Interviewer: A methionine sits on a strand of our target, the capsid cement protein from Eubacterium, amid a largely hydrophobic patch. The target reads: MAKIGISINQSPVVVGVSAADIADGRMKGVKFDTSGKIVICSTAGEAAAGILIVQGDKDVKAGEEVTVQIKDIGYAKAGAAIKAGDLVAVDADGTFKTAAASQFIVGMAVTEAKAAGSVFQIQLIKGGYVPGASA

The starting nanobody reads: QVQLVESGGGLVQAGGSLRLSCTASGYTFGALINAWYRQAPGKERELVAAIFDGGNIVYADSVKGRFTISRDNTKNTVSLQMDSLKPEDTAVYYCNALAPTERPGAYGRFWGQGTQVTVSS

Folding the sequences together gives this model.
Amino acid sequence: MAKIGISINQSPVVVGVSAADIADGRMKGVKFDTSGKIVICSTAGEAAAGILIVQGDKDVKAGEEVTVQIKDIGYAKAGAAIKAGDLVAVDADGTFKTAAASQFIVGMAVTEAKAAGSVFQIQLIKGGYVPGASA
Amino acid sequence: QVQLVESGGGLVQAGGSLRLSCTASGYTFGALINAWYRQAPGKERELVAAIFDGGNIVYADSVKGRFTISRDNTKNTVSLQMDSLKPEDTAVYYCNALAPTERPGAYGRFWGQGTQVTVSS
């Protein structure tokens, strides 16, 4: 018997519709556009909804359904070296980097990324922004 | 002002146990992340364990099965139970929180001063 208050979506993923053709979008940060469609994040530090899941090296065509990981631990593509325990944000190409001041915190790296192009594990969080003052 | 204060460090024989505690005060209202990091002499800081506001917990591979992170929101404390301690666990241990600041929507990282843990052979 289901209890009141259980989430409608208990899966760590949701399905969305891609707004555009996407090449090389696997494990990059995505957001919903104003029409509710999926786009790769294109501004460093912007709010991301989650991480794009694409099987293999398949390109995504506009209008195709895509899977977005929105919670729990996922796989992400780094744009630079990241240490385990770093807070991470998207960069302008949708890859992930250590979050800088005023950037949206997508999550925390739970494994390291040694260099750009590395895959690492990220614990997605609810978000918020790094304060503008340097730590 | 948010303040984190660690306690419970000390000297212990290999195979022994210690319990670290971290108490928060100030504007630490509903932290998104509570974590323990450690730094041994001549090494970089490393993540030891983290507990997230949704209840997920992660551990560094080197401590998995031996350390347990827990949180008591009524006392604003985060604890690290460290069992089966090894000399390699010798380090300064820092508690850390990702918590709201006074700026709406902004989250800050807050660090304790550190507590020394020394595990003798």

How do they meet?

Designer: Every structure and outcome here is computed, with nothing measured. Numbering each chain sequentially, binder I33, L47 and F52 surround that methionine, target M108, while CDR3 forms backbone hydrogen bonds with target Y129.

Interviewer: If the binder carries L32W/D53L/L98A, does binding get stronger?

Designer: No, it is predicted to weaken sharply. Binder L98 originally rests against target L87 and I105, while binder L32 and D53 graze target K126. The variant has no reliable placement, and the blame cannot be divided. The starting design remains the running best.

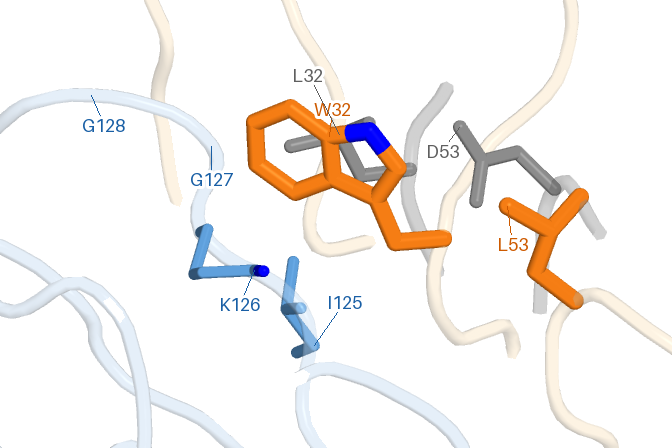
L32W/D53L near target I125, K126 and G127, with old side chains gray, new ones orange and target residues blue. In every panel, a dashed line is a polar contact in that particular model; a bond that most other predictions lack is treated as absent in the text.

Interviewer: Should G105H/Y107V go into affinity maturation?

Designer: Yes, it boosts predicted binding and becomes the running best. Both CDR3 positions keep their backbone bonds to target Y129, and valine lies against target G128 as tyrosine does. These unchanged contacts leave the gain unexplained.

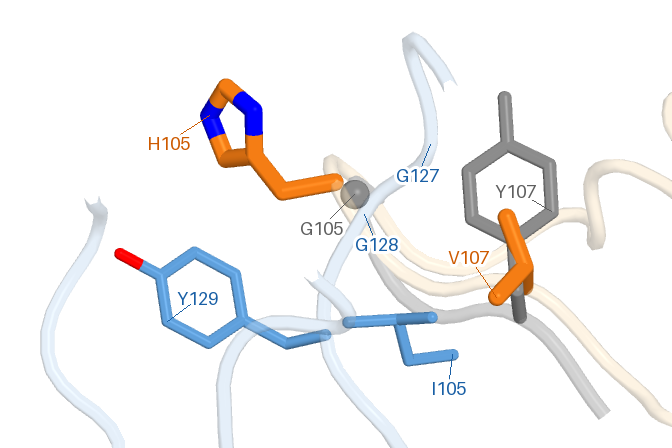
G105H/Y107V beside target I105, G128 and Y129.

Interviewer: Is L98W an improvement?

Designer: No, a predicted regression. The CDR3 tryptophan reaches target I105 as well as L87, but binder L47 loses target M108, and binder R109 loses target L87. The larger ring may push other parts of the interface apart.

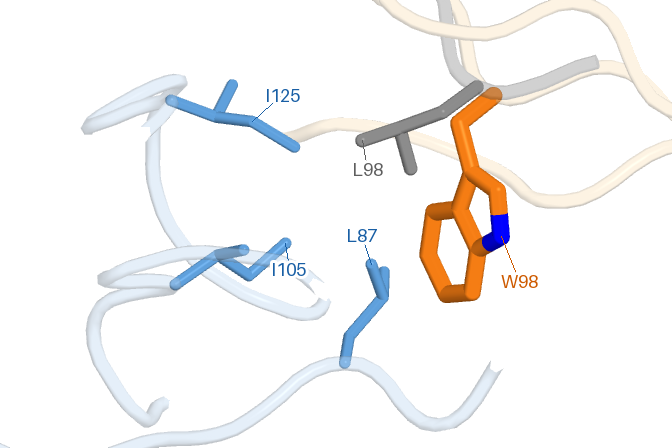
L98W near target L87, I105 and I125.

Interviewer: Would G54N strengthen binding?

Designer: No, modelled binding stays about the same, so the running best stands. Where the CDR2 glycine has no lasting contact, asparagine hydrogen-bonds to target D72. Binder L32 and V107 also gain packing, so extra contacts need not bring a benefit.

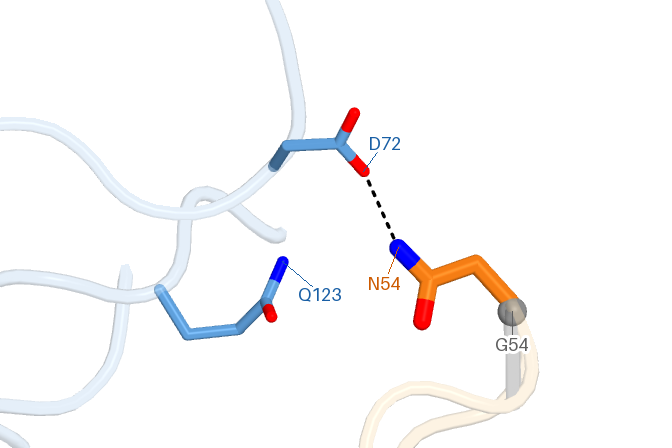
G54N beside target D72 and Q123.

Interviewer: Does R109E belong in affinity maturation?

Designer: It is optional; predicted binding seems unaffected, and arginine stays. Binder R109 bonds to the backbone of target G85 and leans on target L87, which glutamate only brushes. Those arginine contacts appear dispensable.

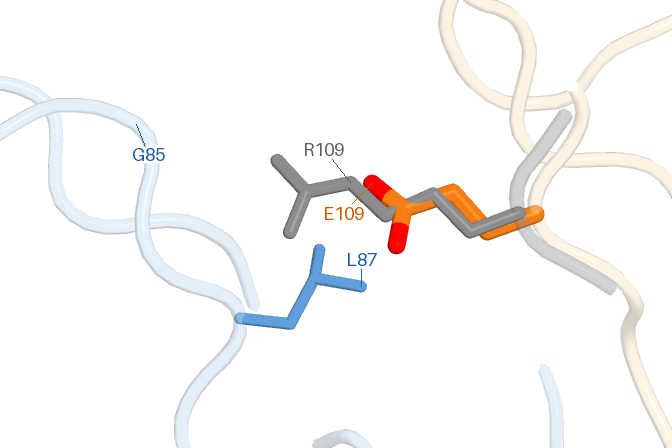
R109E near target G85 and L87.

Interviewer: Does A50V/F52N/A106K improve binding?

Designer: No, this step is a large computed regression, with no dependable pose. Binder F52 normally covers target M108 and Q123, while binder A50 and A106 skim target M108 and Y129, respectively. Losing the ring is a plausible cause, though this step does not isolate it.

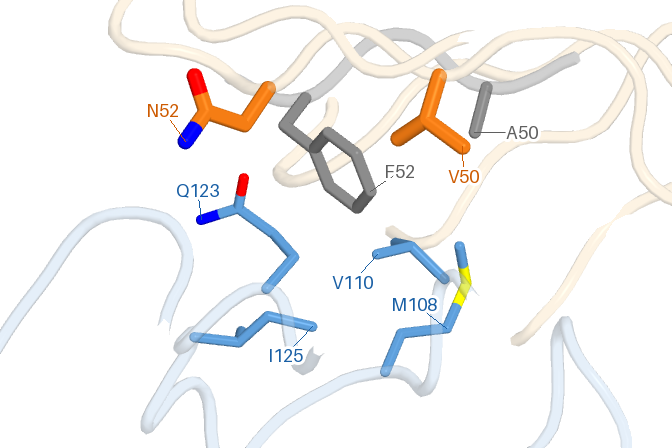
A50V/F52N near target M108, V110 and Q123.

Interviewer: With D53E/G54N/A99I, would the binder hold more tightly?

Designer: Yes, it is predicted to, and all three join the running best. None of the old residues has a steady contact. Now binder E53 just reaches target K126 and binder N54 bonds to target D72, although binder I99 finds no partner and L98 loses target L87. Since G54N alone is neutral, the gain seems to need at least one of the others.

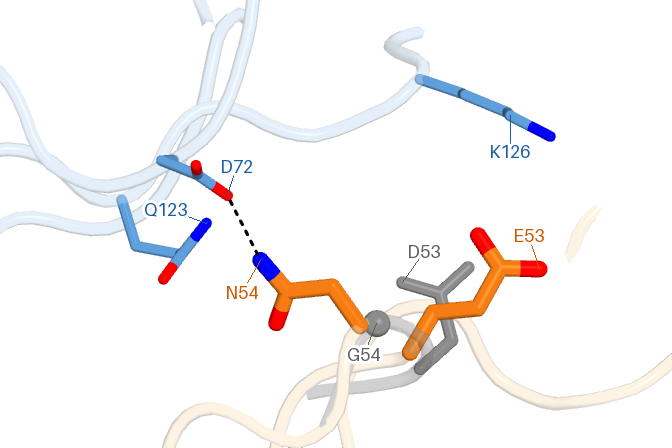
D53E/G54N beside target D72, Q123 and K126.

Interviewer: Should E53M be taken forward?

Designer: No, it badly undermines predicted binding. The light touch on target K126 disappears, and binder L32 loses that lysine too. A negative charge here may help position the binder against the positive side chain.

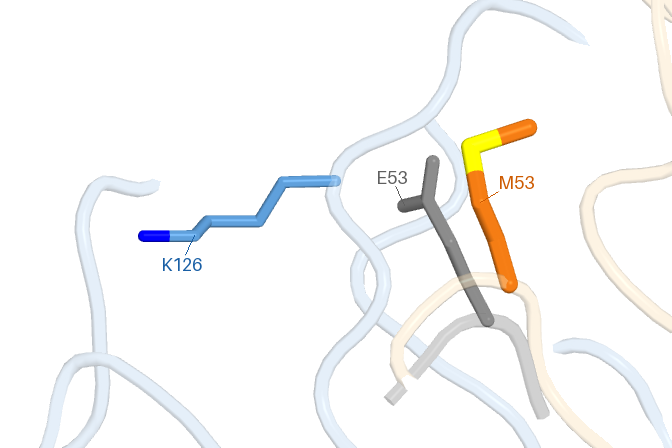
E53M near target K126.

Interviewer: Is L32Y/I33F/A106P an advance?

Designer: No, a major predicted setback, without a credible binding pose. In CDR1, L32 lies against target K126, and I33 against target M108 and I125. Aromatic rings may crowd that fit, or proline may distort CDR3 beside target Y129.

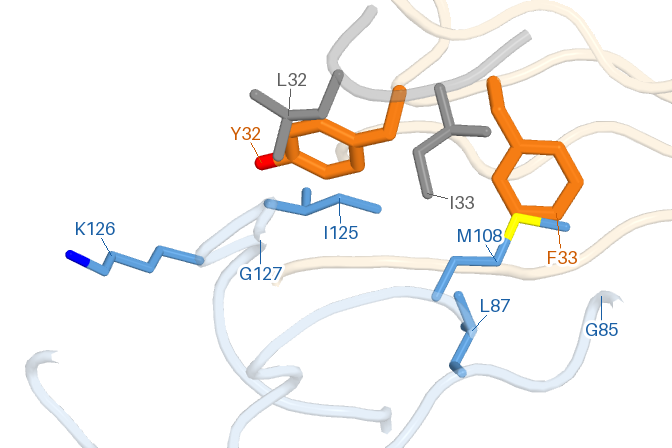
L32Y/I33F near target M108, I125 and K126.

Interviewer: Would A50V/F52Y/R109E tighten binding?

Designer: No, binding is expected to be far weaker, and the placement becomes uncertain. Binder F52 contacts target M108, V110 and Q123, with binder A50 alongside. R109E alone is neutral in an earlier design, so suspicion falls on added bulk or a hydroxyl at this hydrophobic patch.

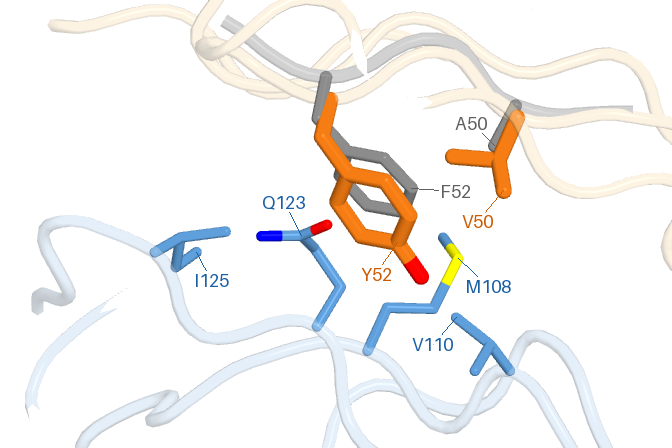
A50V/F52Y, overlaid on the earlier pose, near target M108, V110 and Q123.

Interviewer: Is V107R worth including?

Designer: No, it reduces computed binding. The valine sits against target G128 and shares a backbone bond with target Y129. Arginine loses both and merely grazes target P131, suggesting that even backbone pairing depends on a side chain that fits.

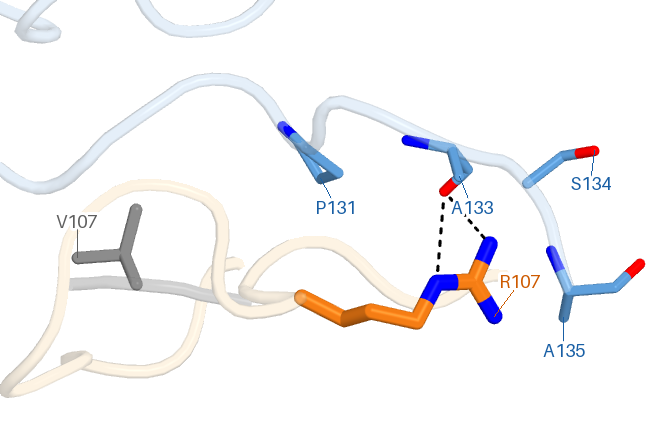
V107R near target P131 and A133, with the old binder overlaid on the new pose.

Interviewer: Does H105P represent an improvement?

Designer: No, predicted binding is neither better nor worse, so histidine stays. Proline keeps the backbone bond to target Y129 and adds packing there, while binder E53 gains a salt bridge to target K126. Proline has no backbone NH, so the bond presumably uses its carbonyl.

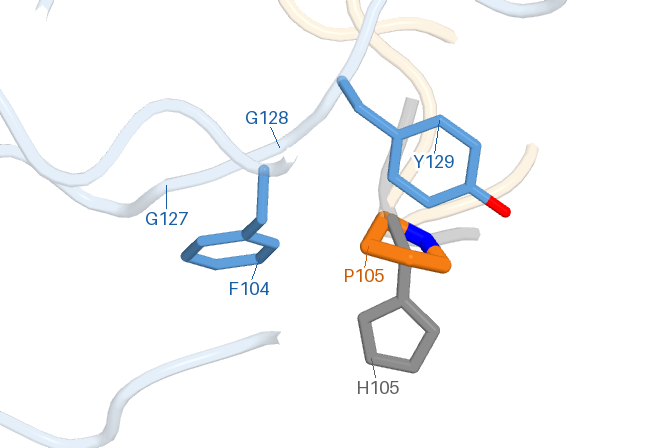
H105P beside target F104, G128 and Y129.

Interviewer: If the binder carries F52Y/H105Y/R109W, is binding stronger?

Designer: No, it is modelled as much weaker, with no trustworthy arrangement. The original residues meet the target's M108 patch, Y129 backbone and L87, respectively. F52Y again accompanies a collapse, but never appears alone, so its role remains uncertain.

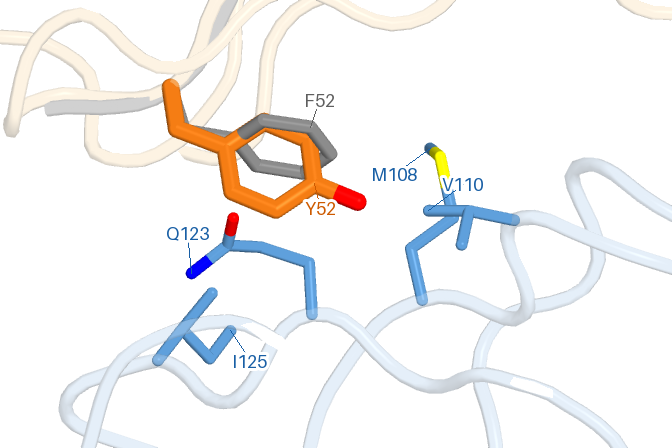
F52Y, overlaid on the earlier pose, near target M108, V110 and Q123.

Interviewer: Should F52N alone go into maturation?

Designer: No, it severely undermines predicted binding. Replacing the ring against target M108, V110 and Q123 is enough to leave no convincing pose. A small polar amide probably cannot cover that surface as phenylalanine does.

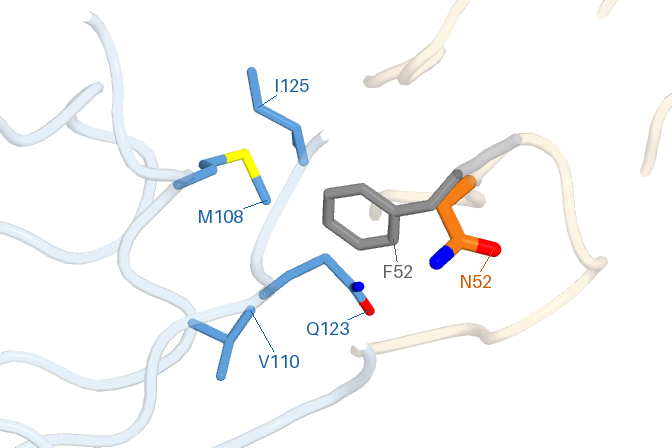
F52N near target M108, V110 and Q123.

Interviewer: Does A106Y make a better binder?

Designer: Yes, a predicted improvement, and it enters the running best. Alanine only skims target G128 and Y129, whereas tyrosine nestles against target Y129 and P131. Aromatic rings suit both neighbours, which probably outweighs binder L98 losing its packing against target I105.

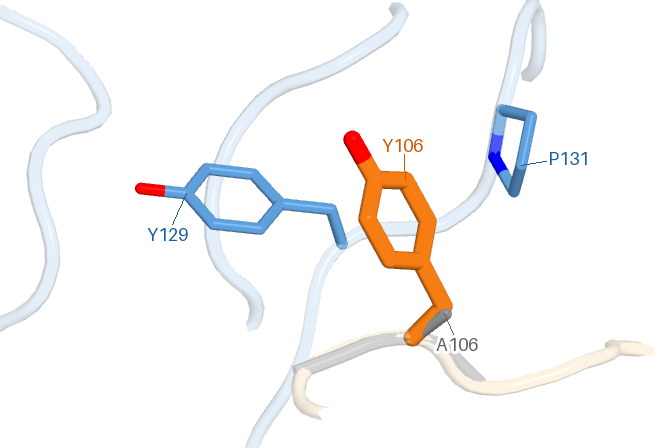
A106Y beside target Y129 and P131.

Interviewer: Would N56D/L98Y give stronger binding?

Designer: No, computed binding falls steeply. Binder N56 hydrogen-bonds to target Q123; aspartate loses that bond and puts a negative charge near target D72. At binder position 98, tyrosine presses on target L87, which leucine only brushes. Repulsion, crowding or both could be responsible.

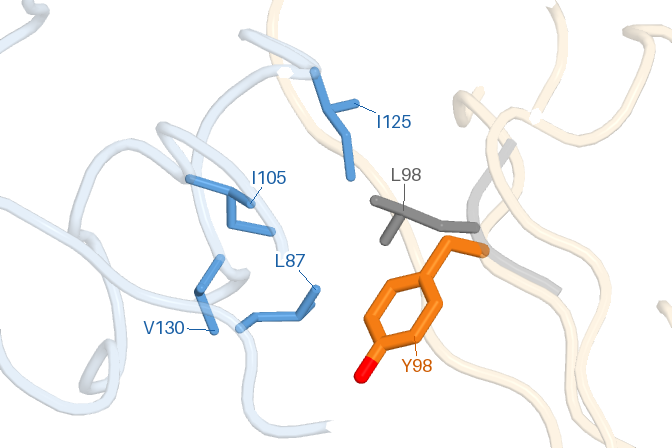
L98Y near target L87, I105, I125 and V130.

Interviewer: Should L32F/F52M/L98M be carried forward?

Designer: No, predicted binding suffers greatly. Binder M52 still meets target M108 and Q123, and binder M98 meets target L87. However, binder F32 keeps target K126 without I125, and binder N54 loses its bond to target D72. Staying hydrophobic seems insufficient when shapes change, though no single substitution can be blamed.

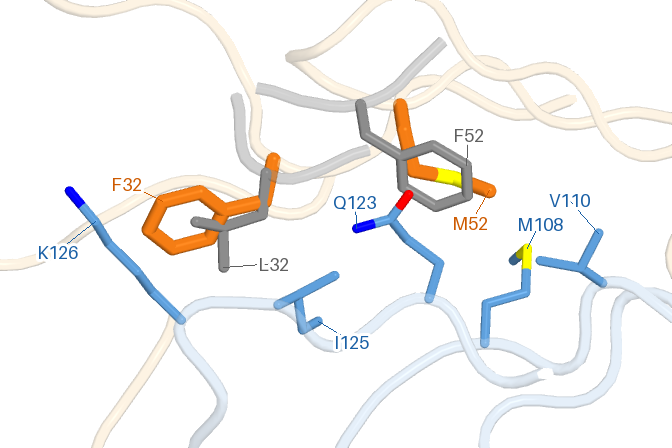
L32F/F52M near target M108, Q123, I125 and K126.

Interviewer: Is A50K/F52T/N54K an improvement?

Designer: No, a large predicted regression, with no reliable docking. This step removes the ring, puts a charge where alanine meets target M108, and replaces the asparagine bonded to target D72. Any of these could contribute.

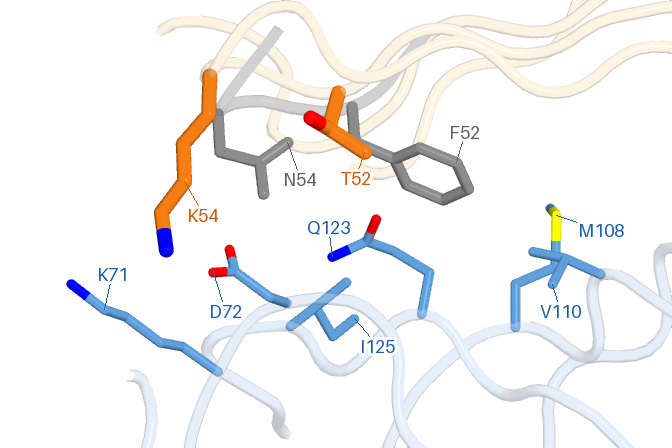
F52T/N54K, overlaid on the earlier pose, near target K71, D72 and M108.

Interviewer: Which design comes out best overall?

Designer: The one carrying D53E/G54N/A99I/G105H/A106Y/Y107V, predicted to bind far better than the start, with a confidently modelled interface: QVQLVESGGGLVQAGGSLRLSCTASGYTFGALINAWYRQAPGKERELVAAIFENGNIVYADSVKGRFTISRDNTKNTVSLQMDSLKPEDTAVYYCNALIPTERPHYVGRFWGQGTQVTVSS

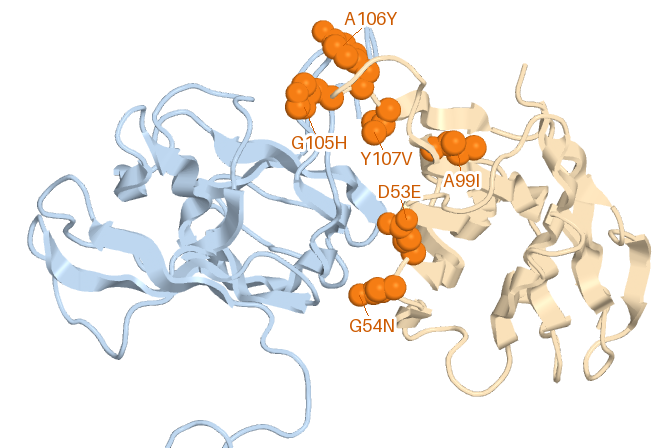
The whole final complex, with the target pale blue, the binder pale orange and side chains that differ from the start as orange spheres.

Interviewer: What does this target want from a binder?

Designer: The predictions favor closely fitted hydrophobic cover over target M108, from binder F52, I33 and a small A50, with binder L32 against target I125 and K126. Around that, they favor an acidic binder residue 53 near target K126, and neutral amides at binder 54 and 56 for target D72 and Q123. In the framework, Y37 and L47 meet target G85 and E44 pairs with target K83, although no step probes them.

In CDR3, they favor backbone pairing with target Y129 from positions 105 and 107, with tyrosine between them. Binder 105 accepts histidine or proline, valine suits 107, and 109 tolerates charge reversal. They argue against asparagine at 52, methionine at 53, tryptophan at 98 and arginine at 107. Less certainly, because those substitutions come in groups, they discourage extra bulk around target M108 and a negative charge beside target D72.